# Side-chain swaps in a minibinder against an NlpC/P60 family protein

The target is an NlpC/P60 family protein from Bacillota.

Target sequence: MDPKIAEITRKYIGIPYRNAGRDLTGLDCLGLAYLFYQDFGIKIPDGDGREYSSKWVYEDPERYLRGIQKVGREVSFHEIQPLDFVYFRIGHYISHGGIMVDEHQFIHVLQNTRVHLTPMNWIWRRRLVGVRRFA

Starting binder sequence: SPEEEAHLANIEEIAEIFVIFIEAYRASGFEITEKLRKAIAKFFKEVTAIPGADPKKSAIKLLEILHKINQ

Predicted starting complex, target first:
Amino acid sequence: MDPKIAEITRKYIGIPYRNAGRDLTGLDCLGLAYLFYQDFGIKIPDGDGREYSSKWVYEDPERYLRGIQKVGREVSFHEIQPLDFVYFRIGHYISHGGIMVDEHQFIHVLQNTRVHLTPMNWIWRRRLVGVRRFA
Amino acid sequence: SPEEEAHLANIEEIAEIFVIFIEAYRASGFEITEKLRKAIAKFFKEVTAIPGADPKKSAIKLLEILHKINQ
Repeated sequence: MDPKIAEITRKYIGIPYRNAGRDLTGLDCLGLAYLFYQDFGIKIPDGDGREYSSKWVYEDPERYLRGIQKVGREVSFHEIQPLDFVYFRIGHYISHGGIMVDEHQFIHVLQNTRVHLTPMNWIWRRRLVGVRRFA
Repeated sequence: SPEEEAHLANIEEIAEIFVIFIEAYRASGFEITEKLRKAIAKFFKEVTAIPGADPKKSAIKLLEILHKINQ
């Protein structure tokens, strides 16, 4: 893992999930991405300007994707690099995203979890919908 | 039959959601206690016995179970 990425990763590990969370006391997956990229001088959308319900990922799963698709460029699944944003669909309509911290794993947070690292194994790879590169 | 196929596909989607969220819960540092395991298993049996159970509503209820029991 690149030393700068490792430093920033340690900052976020263990932070609990909070719907619409945007600080180090609680984050949702968009808040994590917004702050993580900001620490690298990369600005992404902080949302669409509308309020979030605790169930927003289940009520309008494409809302998250629409914001992310407006910035950066699409990257092929075999060209994934550290700092790429990886976007998933769980089941048919649950949207989720994370950030590659090296060539093997991503940092993310799901509801009722804490920020943690997860290998990009076949379980997650088969649910991969897209990869965005912002830099 | 189309109804049976739709029901099986629905069960598979619910099971996928359960596996992903429960594994992420554990991997992020929470313990899967026996009490929690039993509550999840009971809920999974109940929801999969209902033809046409909504996977979205099932996911929301699972997350409520994870939150409530780990208090």

All structures and binding effects described here are computed predictions, not experimental measurements.

## 1. Glu13→Thr/Ile60→Val

This pair of binder swaps is predicted to improve binding. In helix 1, Thr13 stays against the target's Gly91 and His92 but loses the glutamate's hydrogen bonds to His92. In helix 3, the smaller Val60 keeps the contact with target Tyr58. These contacts do not explain the gain, and neither swap can be credited alone. The variant becomes the working design.

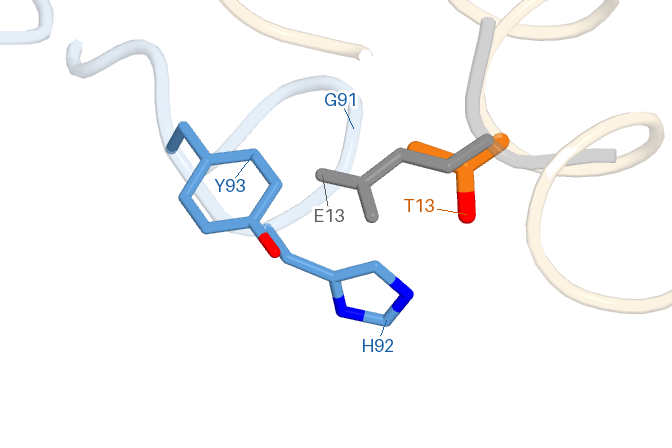
Glu13→Thr beside target Gly91, His92 and Tyr93, with the old side chain gray, the new one orange and target residues blue. Here and below, any dashes link polar atoms that lie close in one sampled model; the discussion ignores those that don't recur across predictions.

## 2. Pro55→Val/Lys56→Gln

Predicted affinity is much lower with these swaps, and both are dropped. Pro55 and Lys56, at the start of helix 3, lie against target Tyr93 in the working design, whereas the variant cannot be placed reliably on the target. Losing the rigid proline may loosen the start of the helix, although the glutamine could equally be responsible.

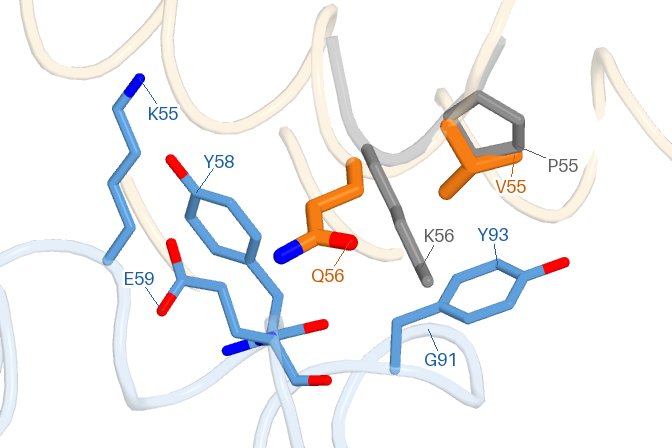
Pro55→Val/Lys56→Gln laid onto the earlier design's pose, near target Tyr58, Gly91 and Tyr93.

## 3. Tyr25→Phe/Phe30→His

The variant underperforms in silico and is set aside. Phe25, in helix 1, makes firmer contact with target Asn112 than the tyrosine does. In the following loop, however, Phe30 rests against target Thr113 and Arg114, and His30 only grazes them. The smaller, more polar ring may cover this surface less well, but its effect is not isolated.

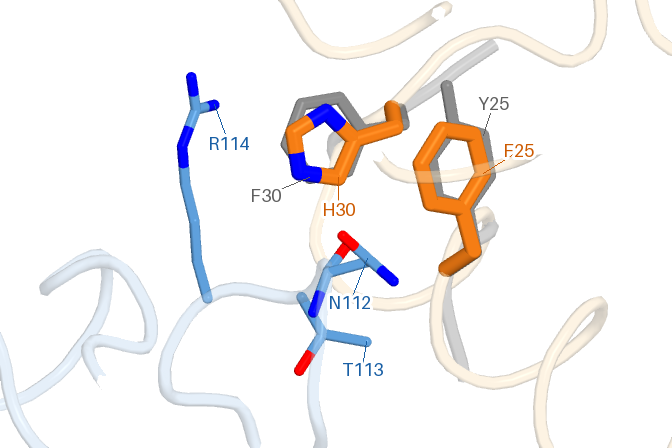
Tyr25→Phe/Phe30→His beside target Asn112, Thr113 and Arg114.

## 4. Lys56→Met

This single swap is predicted to be strongly beneficial and enters the working design. Lys56 lies against target Tyr93, while Met56 meets Ile90 in a shifted pose. Methionine offers similar reach without a charge, which plausibly suits that hydrophobic partner.

Helix 1 also resettles. Binder Ile17 takes over from Ile20 at target Ile90, Val19 reaches target Ile123, and Ala24 reaches target Thr113. Thr13 and Ile17 both leave target Gly91.

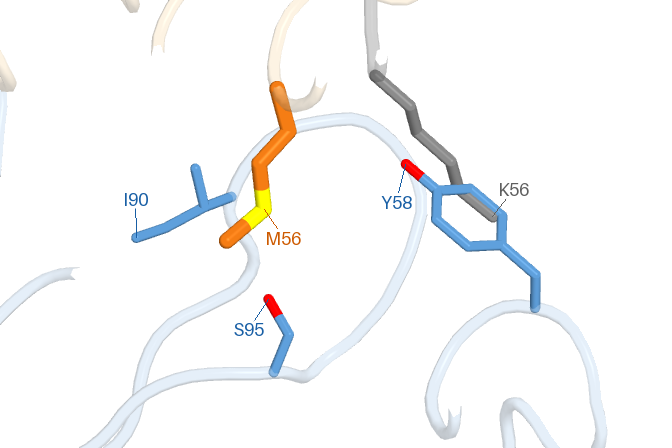
Lys56→Met near target Tyr58, Ile90 and Ser95, with the old binder laid onto the new pose.

## 5. Ile17→Asp/Tyr25→Ser

By the model, this variant is far less likely to bind, and it is discarded. Ile17 normally contacts target Ile90 and Tyr25 skims Thr113, but the variant has no dependable pose. A carboxylate beside a hydrophobic side chain is a plausible cause. Removing the large ring at 25 could also weaken the binder's own fold.

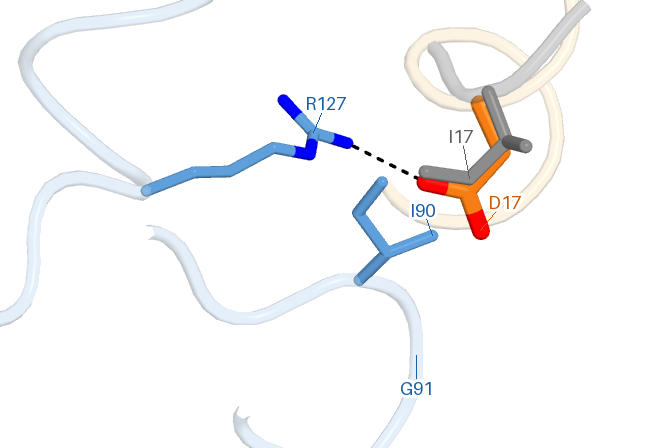
Ile17→Asp near target Ile90, Gly91 and Arg127.

## 6. Val19→Asp/Leu63→Gly

Together these swaps are predicted to be neutral, and the working design stands. Asp19 gives up the valine's contact with target Ile123, and Gly63, in helix 3, retains only a trace of the leucine's contact with Asn112. Elsewhere, binder Glu16 and Ala24 lose contacts with target Arg127 and Thr113. New contacts may compensate, with binder Ser28 meeting target His116 and binder His67 meeting Asn112.

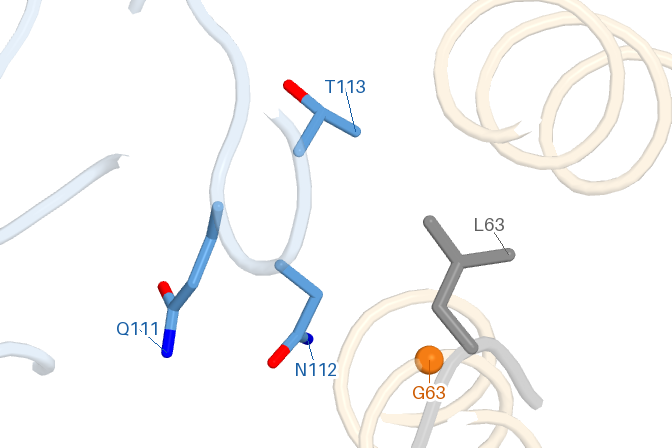
Leu63→Gly beside target Gln111, Asn112 and Thr113.

## 7. Phe30→Trp

Predicted affinity is essentially unchanged, so the swap is not adopted here. In the current pose Phe30 contacts target Arg114, and the larger indole extends to Thr113 as well. This loop position accommodates a bigger aromatic ring without a clear return.

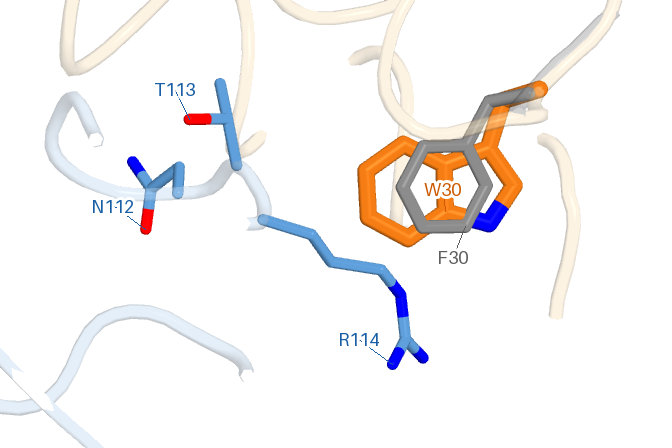
Phe30→Trp beside target Asn112, Thr113 and Arg114.

## 8. Thr13→Glu/Phe30→Trp

The combination outperforms the working design in silico, and both swaps are carried forward. Thr13 has had no stable partner since the pose shifted. The restored glutamate forms a salt bridge with target Arg127, a different role from its original one at His92. Binder Ile17 also gains contact with Arg127, and Trp30 again spans target Thr113 and Arg114. Because Trp30 alone is neutral, the gain probably comes from Glu13.

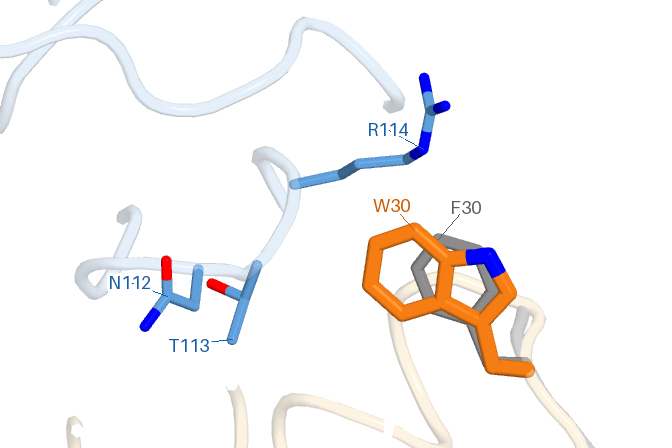
Phe30→Trp in the double variant, with target Asn112, Thr113 and Arg114.

## 9. Ala27→Ile/Ser28→Ala

These swaps near the end of helix 1 are predicted to impair binding severely and are rejected. Ile27 contacts target His116, as alanine does. Ala28 remains against target Arg114 but lacks the hydroxyl that hydrogen-bonds to its backbone, and binder Val19 loses target Ile123. The missing bond may matter, as may the extra bulk at 27.

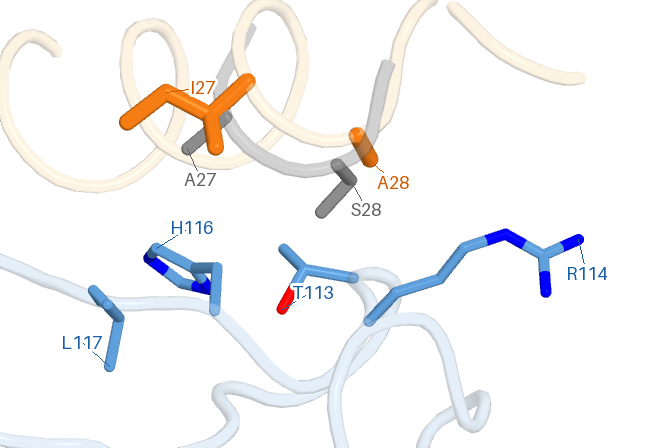
Ala27→Ile/Ser28→Ala near target Thr113, Arg114, His116 and Leu117.

## 10. Ala27→Ser/Lys57→Leu

The predicted effect is neutral, and neither swap is kept. Ser27 preserves the contact with target His116, suggesting that a small polar residue fits there. In helix 3, Leu57 replaces lysine against target Tyr58 with no apparent advantage from its greater hydrophobicity.

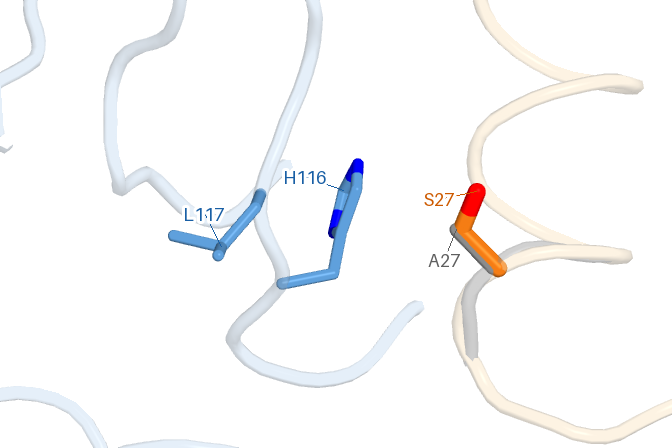
Ala27→Ser beside target His116 and Leu117.

## 11. Lys57→Glu

Reversing this charge leaves predicted affinity about the same, and Lys57 stays. Glutamate lies against target Tyr58, as lysine and leucine do. The aromatic ring probably needs only some aliphatic surface from position 57, which all three provide.

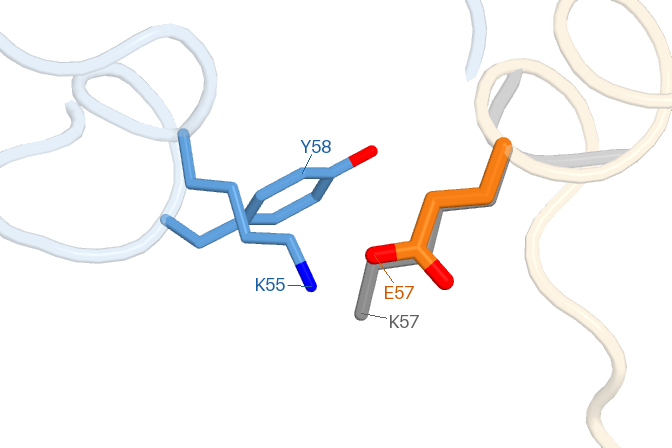
Lys57→Glu near target Lys55 and Tyr58.

## 12. Ile17→Thr/Lys57→Glu

This variant performs on a par with the working design in silico and is not retained. Thr17 only brushes target Ile90 and Arg127, which isoleucine contacts firmly. Glu57 now forms a salt bridge with target Lys55, while binder Asn10 hydrogen-bonds to target His92 and Glu13 reaches Gly91. These additions may offset the looser fit at 17.

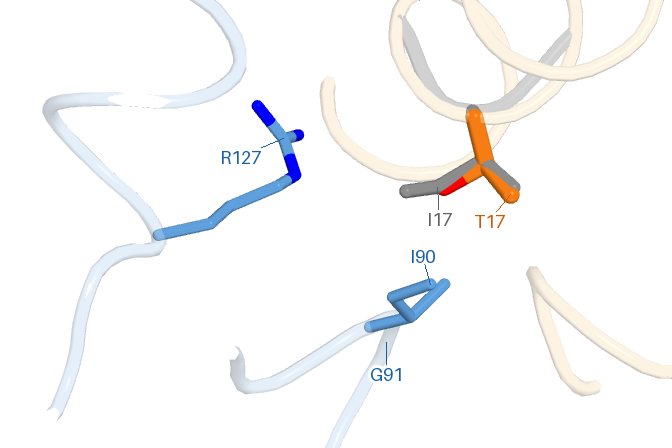
Ile17→Thr near target Ile90, Gly91 and Arg127.

## 13. Glu13→Ile

The swap is predicted to be strongly deleterious, so Glu13 remains. Isoleucine cannot form the salt bridge with target Arg127 and instead lies along Gly91, His92 and Tyr93 in a shifted pose. Binder Glu16 loses its salt bridge with target Arg126, and Ile17 leaves Arg127 for Gly91 and Ile94. The new packing apparently does not make up for the lost charge pairing.

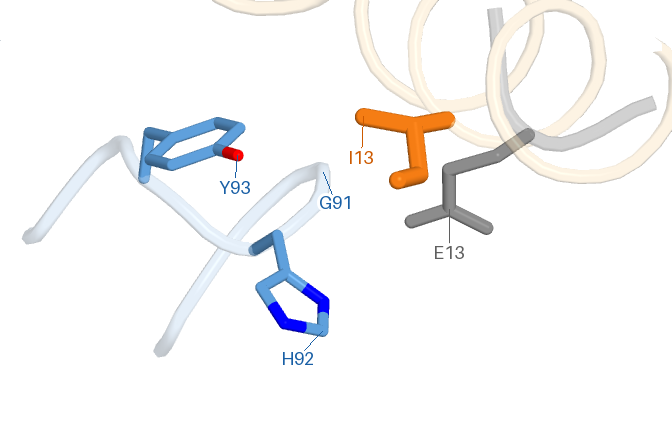
Glu13→Ile beside target Gly91, His92 and Tyr93, with the old binder laid onto the new pose.

## 14. Ala24→Gln

Predicted affinity falls sharply, and the swap is discarded. Ala24, in helix 1, sits against target Thr113. Glutamine reaches further, hydrogen-bonding to target His108, His116 and Thr118 and touching Leu110 and Trp124. Meanwhile, binder Glu16 and Val19 lose packing contacts with target Arg127 and Ile123. The longer side chain may disturb the seating of the helix, or burying its amide may cost more than the new bonds return.

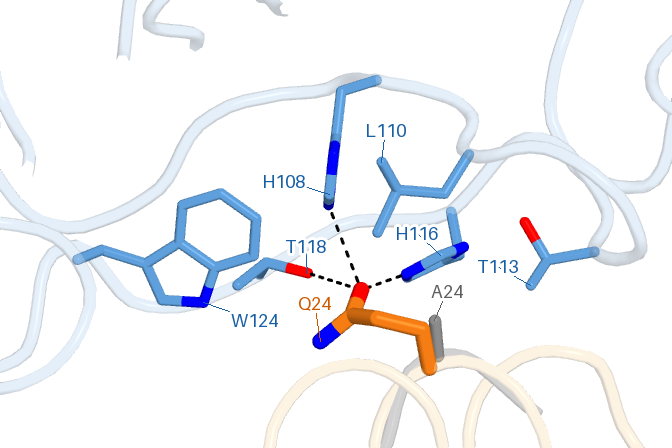
Ala24→Gln among target His108, Leu110, Thr113, His116, Thr118 and Trp124.

## 15. Ile20→Glu

The model makes this variant much less likely to bind, and Ile20 is retained. The isoleucine, midway along helix 1, nestles against target Ile123, Trp124 and Arg127. Glutamate instead hydrogen-bonds to Asn121 and Trp124, and the pose shifts. Binder Glu13 and Glu16 move toward target Trp122, with Glu16 losing its salt bridges to Arg126 and Arg127. A charge seems poorly suited to this largely nonpolar patch.

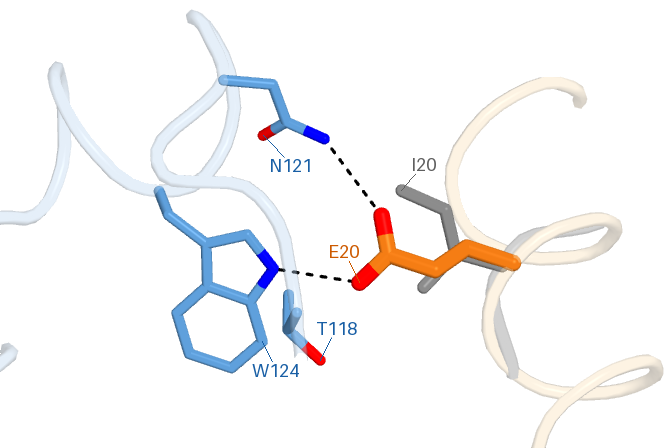
Ile20→Glu near target Thr118, Asn121 and Trp124, with the old binder laid onto the new pose.

## 16. Glu13→Gln/Ala24→Pro

This pair underperforms by a wide margin in silico and is dropped. Uncharged Gln13 trades the salt bridge with target Arg127 for hydrogen bonds to the backbone of Ile90 and His92. Pro24 loses the contact with target Thr113 and may distort helix 1. The pose shifts, separating binder Glu16 from target Arg126 and Arg127, and Ile17 from Ile90. Either swap could account for the result.

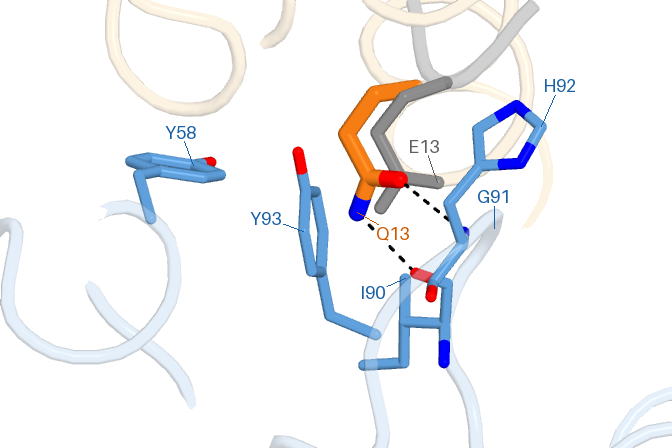
Glu13→Gln near target Ile90, Gly91, His92 and Tyr93, with the old binder laid onto the new pose.

## 17. Val19→Ile/Asp54→Glu

Although chemically conservative, these swaps are predicted to impair binding greatly, and neither is kept. Ile19 maintains the contact with target Ile123. In the loop before helix 3, Asp54 touches and hydrogen-bonds to target Tyr58, whereas the longer Glu54 finds no lasting partner. Binder Trp30 also loses target Thr113 and Arg114, and Ile17 loses Arg127. The lost bond to Tyr58 is a plausible cause, but the swaps are not tested separately.

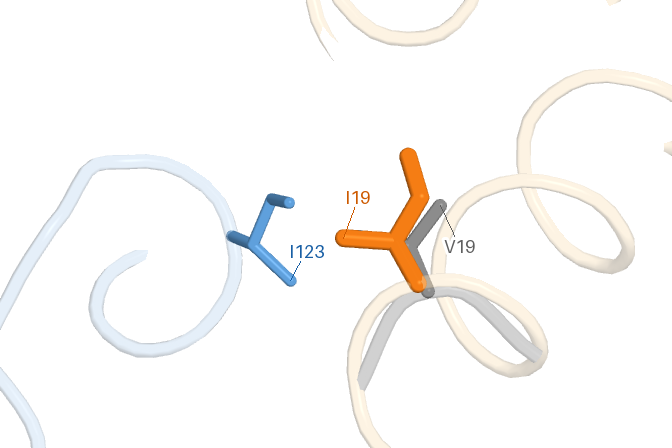
Val19→Ile beside target Ile123.

## The final design and what the target favors

The best design overall is variant 8, which differs from the start by Phe30→Trp/Lys56→Met/Ile60→Val. It far outperforms the starting binder in silico, and its interface is predicted with confidence.

Final binder sequence: SPEEEAHLANIEEIAEIFVIFIEAYRASGWEITEKLRKAIAKFFKEVTAIPGADPMKSAVKLLEILHKINQ

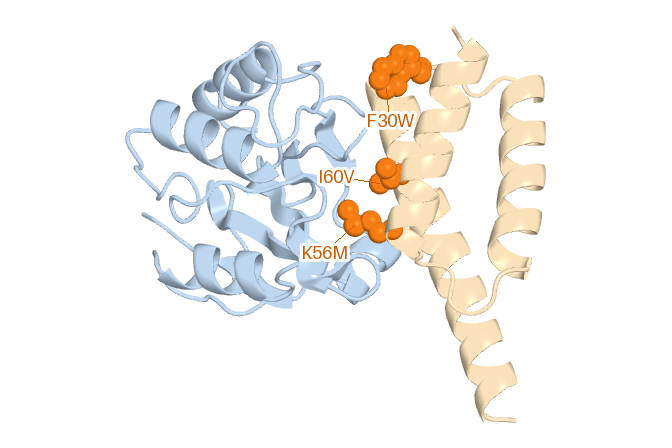
The whole final complex, with the target pale blue, the binder pale orange and side chains that differ from the start as orange spheres.

The predictions favor a hydrophobic center flanked by acidic residues. Binder Met56, the clearest single gain, joins Ile17 at target Ile90, while Ile20 covers target Ile123 and Trp124. Alongside them, binder Glu13 pairs with target Arg127, and Glu16 with both Arg126 and Arg127.

Further along, the model favors a small residue at binder position 24, against target Thr113, and accepts alanine or serine at 27 and phenylalanine or tryptophan at 30. Binder Ser28 and Asp54, which hydrogen-bond to the target's Arg114 backbone and Tyr58 respectively, appear worth keeping, although each is changed only in a paired swap. Binder Val60, Leu63 and His67 line the target's Gln111–Asn112 loop, and position 57 tolerates positive, negative or nonpolar side chains.

The predictions argue against removing the charge at 13 in this pose, adding one at 20, or placing a long polar side chain at 24. Aspartate at 17 and proline at 24 are also suspect, on paired evidence only. New hydrogen bonds are not favored when they come at the expense of the hydrophobic center or the contacts with the target's arginines.